The target is a Cupin 2 barrel domain-containing protein from Halococcus.

Target sequence: MSYTKVNYEETESTQGLHFLRDPLGCEDHGVSVLDAEPNWDGFEHDHADEGEEEVYVLVDGAATITVDDEDVAMDVGDAVRVSPGTTRQITTGDEGAQFVITGAP

Starting minibinder sequence: RRFSREELDALREFLESLLKSMSRKGRRKLLRVLVRIANEIERNGDDPELEEVIQSIIFQFSNV

Folding the sequences together gives this model.
């Protein structure tokens, strides 16, 4: 057997962000689930120091991801790729939002 | 207990510098500790500015 299973609700989290890379033992990429509350302002940040490309997939609710000062509205099913050096910030409205977020390396 | 703005700025700068100098493995270990610290501060509810500094560092250096 060469698999590991983890329920994200059982992992460490902060501000609704649940990290799955280490619990799953991933070696070449990471995955997180963000359960963002209604009317939440996420932290503006980038990943230039890590060199990590990320994809944000909205799986429930609705949100805006602001990428280098451009607001990109997201509905369920939308996916946004953000390059490592690009600043991003997620904000949510009255519904909140759930994201699956992947990153590599 | 509250920290001054100057103390919080110094902490942010120190943590950023430290994390940038660490290996990927060491960085992830420290970030896990910072998550636990942020959760303890949140549970106590007594220093939202410190909580925010630590959370912003977590978001900046973790997959987000």
């Amino acid at each position: 057997m060469s698999y590991t299973k983890v329920n994200y609700e059982e992992t460490e989290s902060t501000q609704g962000l649940h990290f799955l890379r280490d619990p799953l033992g991933c070696e070449d990429h990471g995955v997180s689930v963000l359960d963002a509350e209604p009317n939440w302002d996420g932290f503006e940040h980038d990943h230039a120091d890590e060199g990590e490309e990320e994809v944000y997939v909205l799986v429930d609710g609705a949100a805006t991801i602001t990428v280098d000062d451009e607001d990109v509205a997201m509905d369920v099913g939308d996916a946004v790729r953000v390059s490592p050096g690009t600043t991003r910030q997620i904000t949510t409205g009255d519904e909140g939002a759930q994201f699956v977020i992947t990153g590599a390396p | 207990r509250r920290f001054s703005r100057e103390e919080l700025d110094a902490l942010r700068e120190f943590l950023e510098s430290l994390l940038k100098s660490m290996s990927r493995k060491g960085r992830r270990k420290l970030l896990r500790v910072l998550v636990r610290i942020a959760n303890e501060i949140e549970r106590n509810g007594d220093d939202p500015e410190l909580e925010e500094v630590i959370q912003s560092i977590i978001f900046q250096f973790s997959n987000v």

All structures here are modeled, and every binding outcome is a prediction drawn from them rather than a measurement.

## Trial 1: N63S

Here is the call for N63S: predicted binding is flat. Binder N63, in the C-terminal tail, only grazes target F19 and E52. The smaller serine also brushes target R21 and E50, but neither polar side chain makes a firm contact. The starting design remains the best design so far.

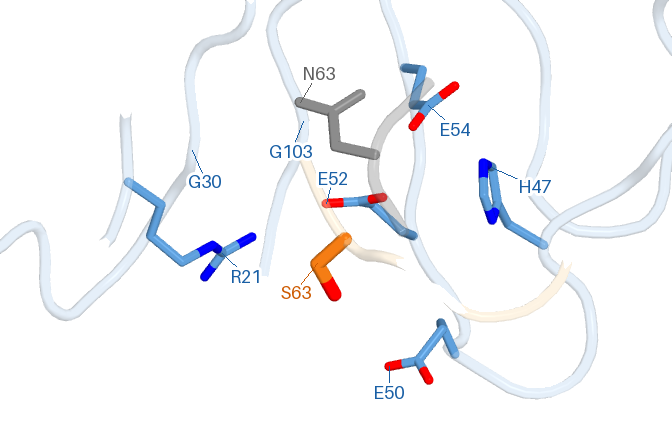
N63S near target R21, E50 and E52, with the old side chain in gray, the new one in orange and target residues in blue. Throughout, dashed lines are the polar contacts of just the one model drawn; the text counts only contacts that most of the models share.

## Trial 2: N39M, F59I, F61Y

As a result of N39M, F59I and F61Y, predicted affinity is neither gained nor lost. In binder helix 3, F59 rests against target Q15, L17, W40, F43 and H45, while isoleucine reaches only F43 and H45. N39M trades a hydrogen bond to the target S13 backbone for contact with E12, and binder position 61 stays peripheral. The contacts do not explain why the reduced packing is tolerated. None of the mutations is kept.

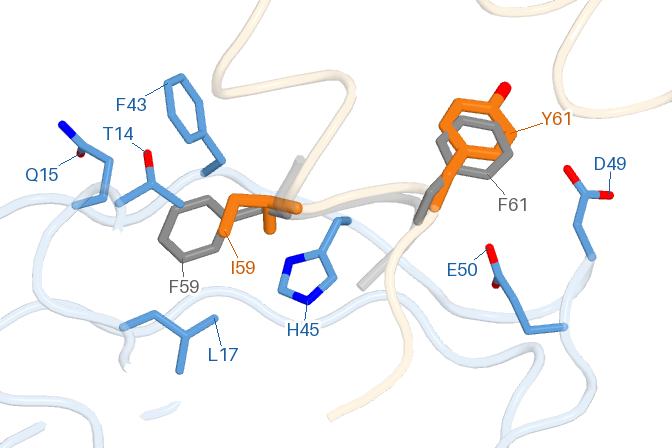
F59I and F61Y with target L17, F43, H45, D49 and E50.

## Trial 3: F59N, F61M

Here F59N and F61M are examined. Predicted binding is greatly diminished, and the pair is dropped. The binder cannot be placed reliably, so its new contacts are unknown. Binder F61 only skims target D49 and E50, which makes the loss of the F59 ring from its largely hydrophobic patch the likelier cause.

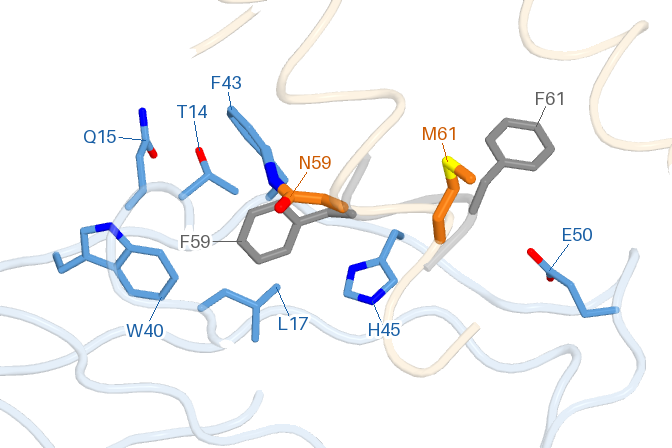
F59N and F61M with target L17, W40, F43, H45 and E50.

## Trial 4: F59L

The call for F59L is that predicted binding is down. Again the model settles on no trustworthy pose. Leucine is hydrophobic but may fit less well than a flat ring against target W40, F43 and H45. Isoleucine is tolerated alongside other mutations in trial 2, so shape may matter more than aromaticity itself. The binder keeps F59.

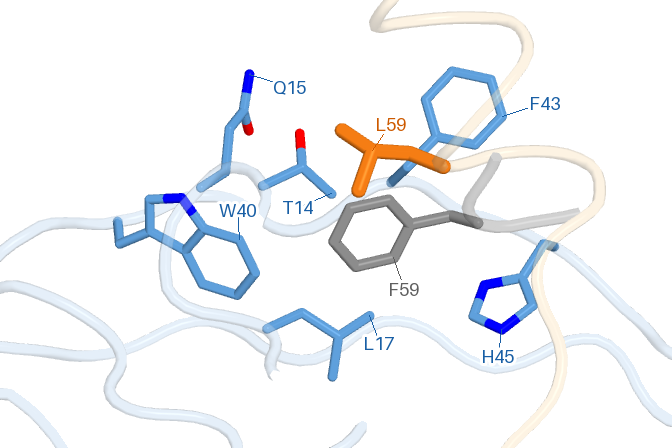
F59L among target Q15, L17, W40, F43 and H45.

## Trial 5: A38N, E52L

With A38N and E52L, modeled affinity is neither gained nor lost. Binder position 38 sits at the fringe of target T14 with either side chain. At binder position 52, glutamate and leucine both lie against target F43, so the added hydrophobicity finds no new partner. Neither mutation is retained.

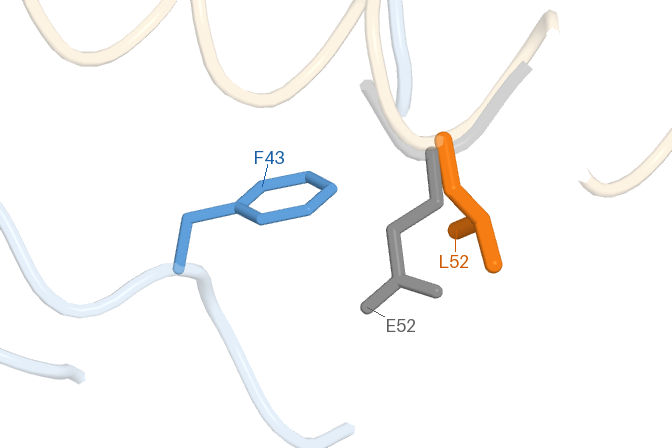
Binder E52L beside target F43.

## Trial 6: S56D, N63M

Here S56D and N63M are examined. Predicted binding is essentially unaffected. Binder M63 reaches target L17 and H45, and its backbone hydrogen-bonds to S32. Binder D56 meets target F43 as the serine does. The gains may be offset elsewhere: binder R28 loses its salt bridge to target D22, and binder E52 and F59 lose contact with target F43 and H45, respectively. The pair is set aside.

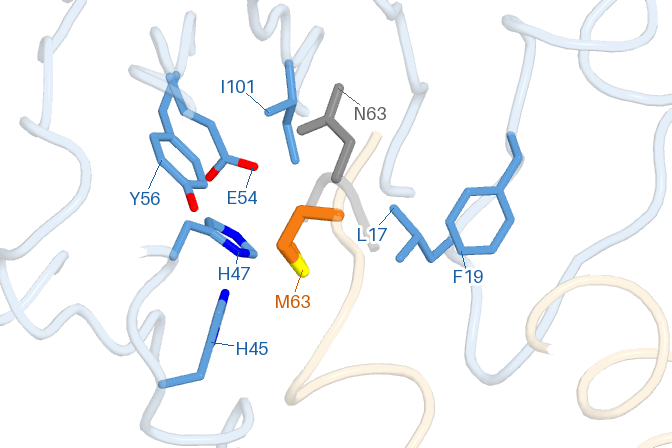
N63M with target L17, F19, H45 and H47.

## Trial 7: E52N, N63E

Here is the call for E52N and N63E: predicted binding is up. Binder E63 forms a salt bridge with target R21 and lies against target E50 and E52, despite the like charge. Binder N52 largely withdraws from target F43, and the salt bridge from binder R27 to target E50 is lost. The new charge pair is a plausible source of the gain, though neither mutation is tested alone. Both enter the best design so far.

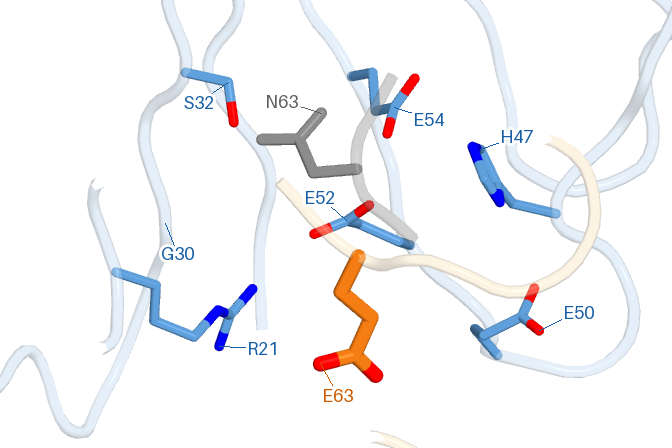
N63E with target R21, E50 and E52.

## Trial 8: F3L, Q55V, V64A

As a result of F3L, Q55V and V64A, predicted affinity is gained. At the binder's last position, alanine gives up valine's packing with target G30, V31 and S32. It keeps contact with target I101 and T102, plus backbone hydrogen bonds to V31, S32 and E52, so a smaller residue may simply seat more easily against these strands.

Q55V removes a hydrogen bond to target T14 but preserves contact with Q15 and F43. Binder I58 now meets target T14, binder F59 leaves target Q15, and binder position 3 has no lasting contact either way. All three mutations carry forward, their separate effects unknown.

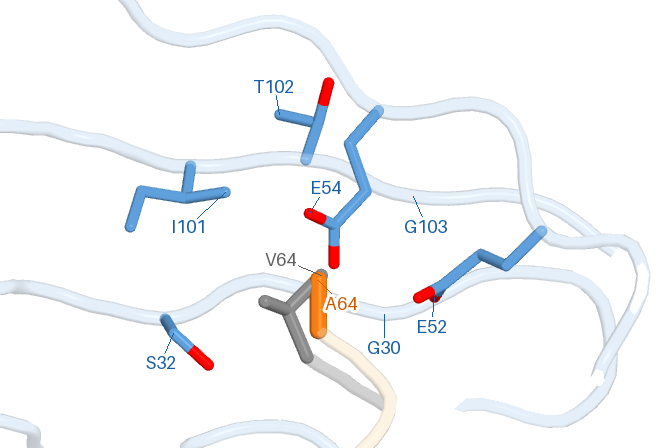
V64A with target G30, S32, E52, I101 and T102.

## Trial 9: F59L, A64D

Here F59L and A64D are examined. Predicted binding is sharply diminished, and no dependable pose emerges. F59L is already unfavorable alone in trial 4. Aspartate at binder position 64 probably adds to the damage by bringing negative charge into a snug site near target E52 and E54. Both are discarded.

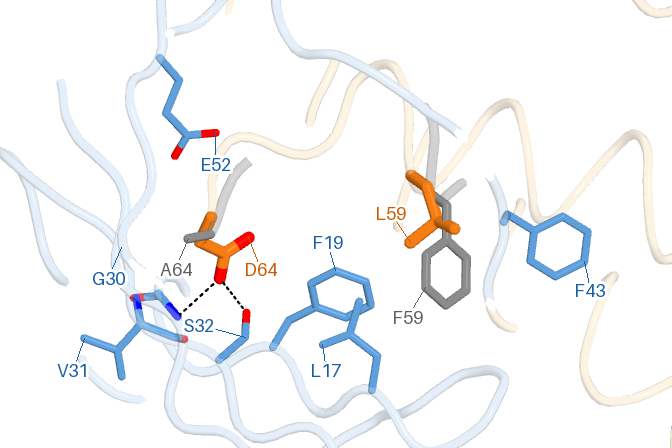
A64D and F59L with target L17, V31, S32, F43 and E52.

## Trial 10: S62G

For S62G, the call is that predicted binding is up. Binder S62 leans on target F19, whereas glycine only brushes F19 and H47, so added contact does not explain the result. Glycine allows backbone angles that other residues disfavor, which may help the tail turn from helix 3 into its site. S62G joins the best design so far.

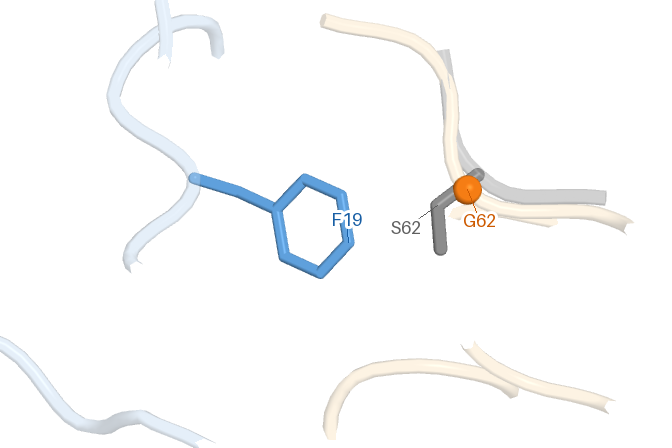
S62G beside target F19.

## Trial 11: N52L, G62N

As a result of N52L and G62N, predicted affinity is lost. Yet contact increases: binder L52 meets target F43, binder N62 and V35 meet target F19, and binder F59 regains target Q15. Leucine at position 52 is tolerated in trial 5, so losing glycine's flexibility is the likelier cause. Neither mutation is kept.

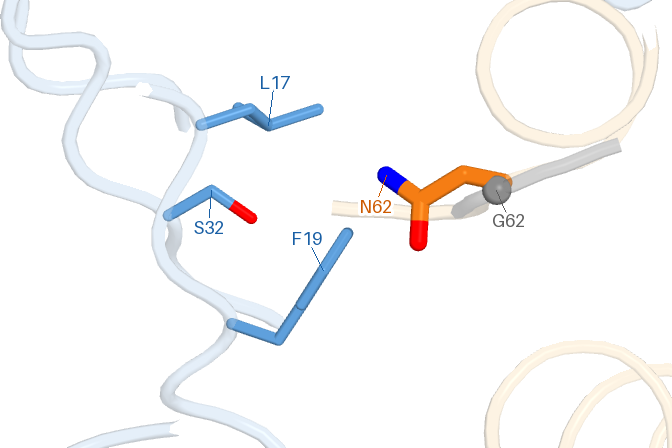
G62N with target L17, F19 and S32.

## Trial 12: F59E, A64V

Here F59E and A64V are examined. Modeled binding is greatly diminished. Binder E59 touches target F43 and hydrogen-bonds to its backbone, but loses the ring's contacts with L17 and W40. Binder V64 presses more widely against the target strands, and binder E63 loses its packing with target E50. A charge in the hydrophobic patch and crowding at the tail may both contribute. The pair is rejected.

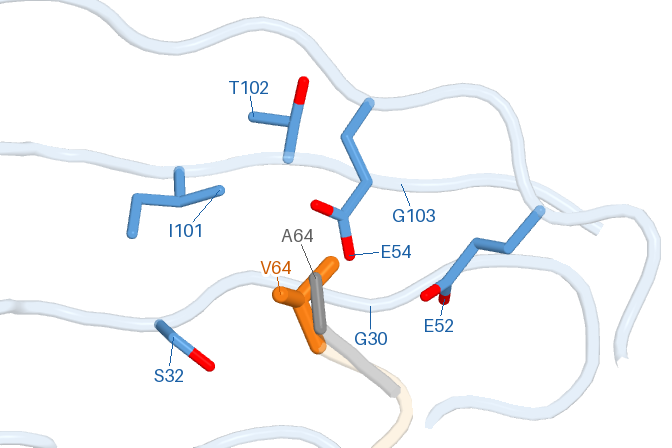
A64V with target G30, S32, I101, T102 and G103.

## Trial 13: R28L, R32V, E63I

Here is the call for R28L, R32V and E63I: predicted binding is down. Both arginines, in binder helix 2, form salt bridges with target D22, which their replacements hardly reach. Binder I63 lies against target R21, E50 and E52 but cannot pair charges with R21. A new salt bridge from binder R24 to target E50 apparently does not compensate. The best design so far stands.

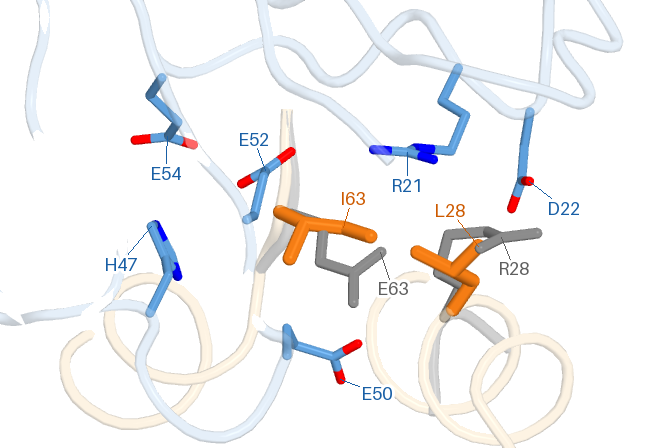
E63I and R28L with target R21, D22, E50 and E52.

## Trial 14: V35I, E63S

With V35I and E63S, predicted affinity is gained. Binder I35 keeps valine's contact with target T14 and, being one carbon larger, also reaches F19. Binder S63 gives up the salt bridge to target R21, but no longer holds a negative charge beside target E52. Better hydrophobic packing, less repulsion or both could be responsible. Both mutations carry forward.

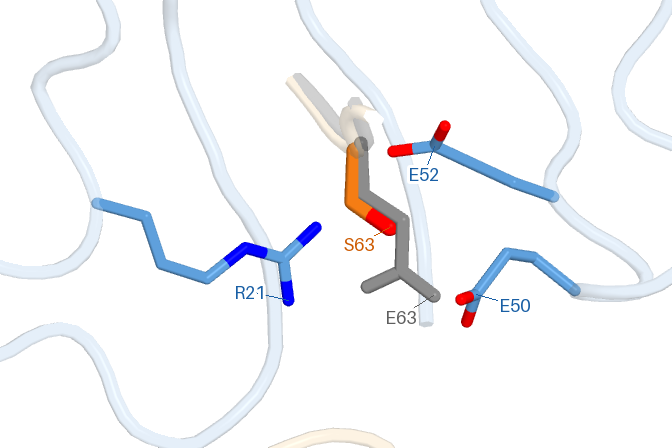
E63S with target R21, E50 and E52.

## Trial 15: R28D, S63P, A64Y

Here R28D, S63P and A64Y are examined. Predicted binding is severely diminished. Binder Y64 loses alanine's backbone hydrogen bonds to target V31, S32 and E52 and shifts toward L17 and H45, suggesting that it is too large for the original site. Proline may further constrain the tail. R28D swaps a salt bridge with target D22 for one with R21, and binder I35, V55 and F59 each lose some packing. All three mutations are dropped.

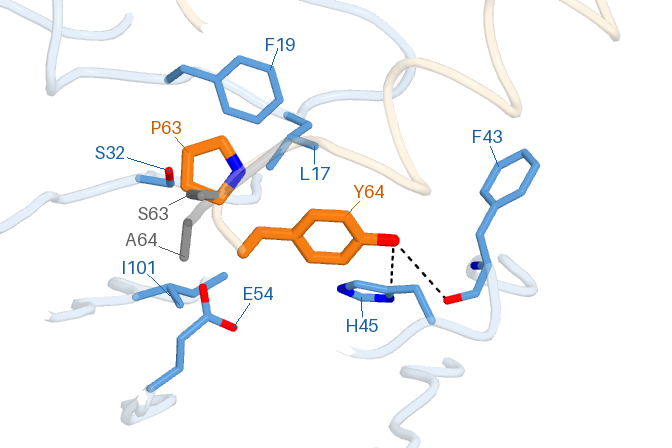
A64Y and S63P with target L17, F19, S32 and H45, the old binder overlaid on the new pose.

## Trial 16: Q60R, A64V

The call for Q60R and A64V is that predicted binding is far down. Binder Q60 rests on target H45 and hydrogen-bonds to both the backbone and side chain of D46. Arginine exchanges these for a salt bridge with target D49. Binder V64 again fills more space along the target strands, while binder I35 loses target T14. Lost hydrogen bonds and tail crowding are both plausible causes, and neither mutation is kept.

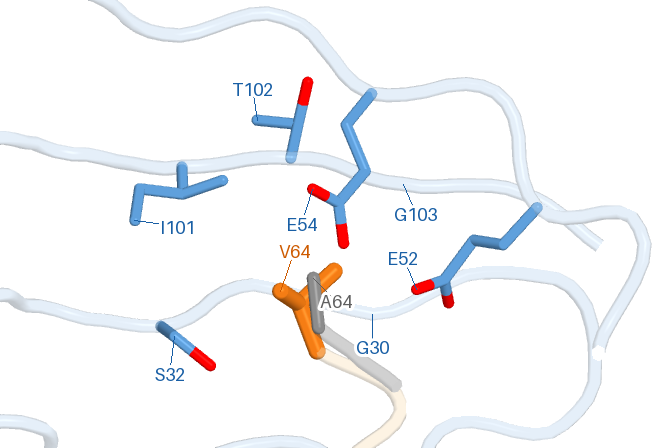
A64V with target G30, S32, E52, I101 and G103.

## Trial 17: R32Y, I35V

As a result of R32Y and I35V, modeled affinity is lost. Binder R32 by now only grazes target D22, and tyrosine lies against target E12 instead. Binder V35 loses isoleucine's packing with target T14 and F19. This agrees with trial 14 in suggesting that the extra carbon matters, though neither trial isolates it. The pair is not adopted.

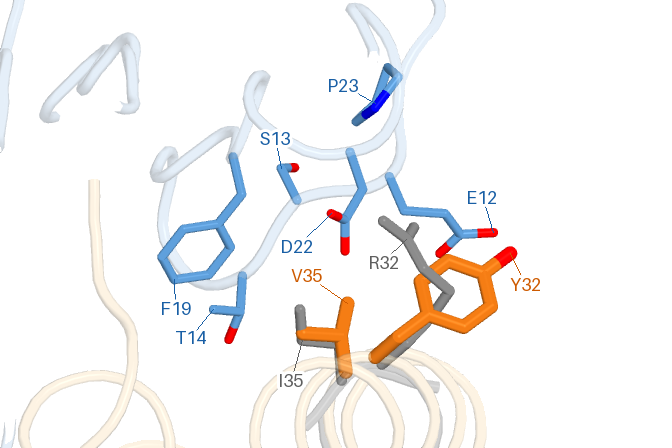
I35V and R32Y with target E12, T14, F19 and D22.

## Trial 18: R27N, N39Y, N52F

Here R27N, N39Y and N52F are examined. Predicted binding is diminished by them. R27N removes a salt bridge to target E50, N39Y removes a hydrogen bond to the target S13 backbone, and neither replacement finds a stable partner. Binder Q60 also loses its backbone hydrogen bond to target H47. Binder F52 settles against target F43, seemingly too little to repay the polar losses. None is retained.

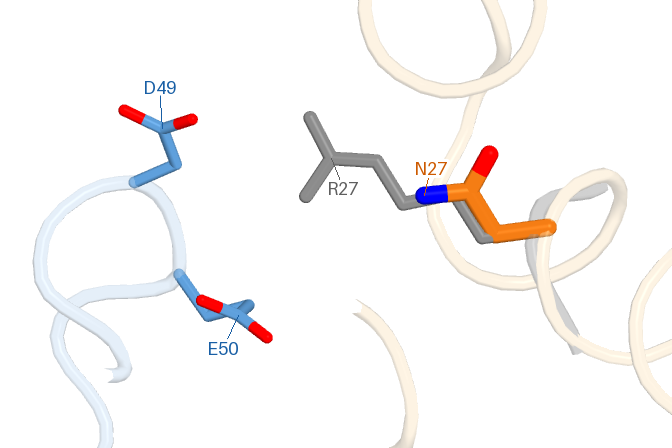
R27N near target D49 and E50.

## Trial 19: R24Y, A64S

Here is the call for R24Y and A64S: predicted binding is down. Binder R24 forms a salt bridge with target E50 and hydrogen-bonds to its backbone, while tyrosine offers only a hydrogen bond to target R21. Binder S64 keeps the tail's backbone hydrogen bonds and adds a side-chain bond to target E54. The lost charge pair, or the cost of burying a hydroxyl, may outweigh that addition. Both mutations are discarded.

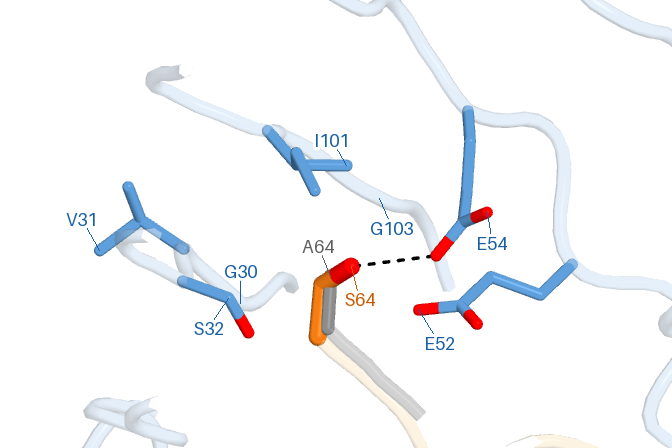
A64S with target G30, V31, S32, E52 and E54.

## The overall best design

The best design comes from trial 14 and is predicted to bind far better than the start, with a confidently modeled interface. It differs from the start by F3L, V35I, E52N, Q55V, S62G, N63S and V64A.

Final sequence: RRLSREELDALREFLESLLKSMSRKGRRKLLRVLIRIANEIERNGDDPELENVIVSIIFQFGSA

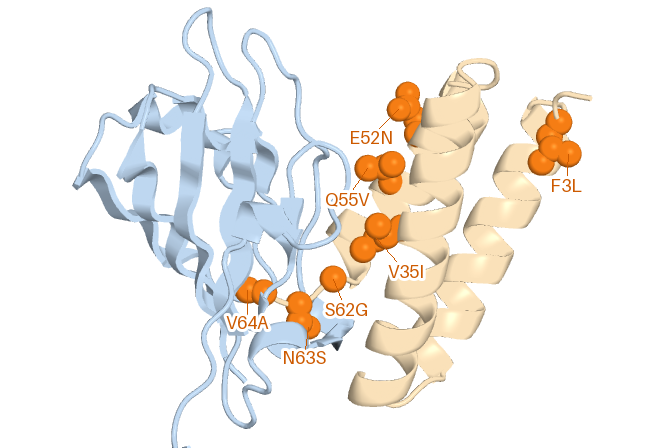
The whole final complex, with the target in pale blue, the binder in pale orange and side chains that differ from the start as orange spheres.

## What this target wants from a binder

The predictions favor a compact, flexible tail whose backbone hydrogen-bonds to target V31, S32 and E52. Glycine at binder position 62 is the only improvement shown by a lone mutation. Alanine is preferred at 64: every trial replacing it with valine, serine, aspartate or tyrosine fares worse, though always alongside other mutations. Position 63 is more permissive and needs no salt bridge.

On the binder's helices, the models favor well-fitted hydrophobic side chains. F59 covers target L17, W40, F43 and H45, binder I35 and I58 cover target T14 and F19, and binder V55 meets target Q15 and F43. Around these, binder R24 and R27 pair with target E50, R28 with target D22, and R36 with target E12. Binder Q60 and N39 supply amide hydrogen bonds to target D46 and the S13 backbone, respectively.

The predictions argue against leucine or polar residues at binder position 59, bulk or negative charge at 64, and stripping away the arginines and amides that engage the target. Extra contact alone, such as a larger hydrophobic residue at binder position 52, shows no sign of raising predicted affinity.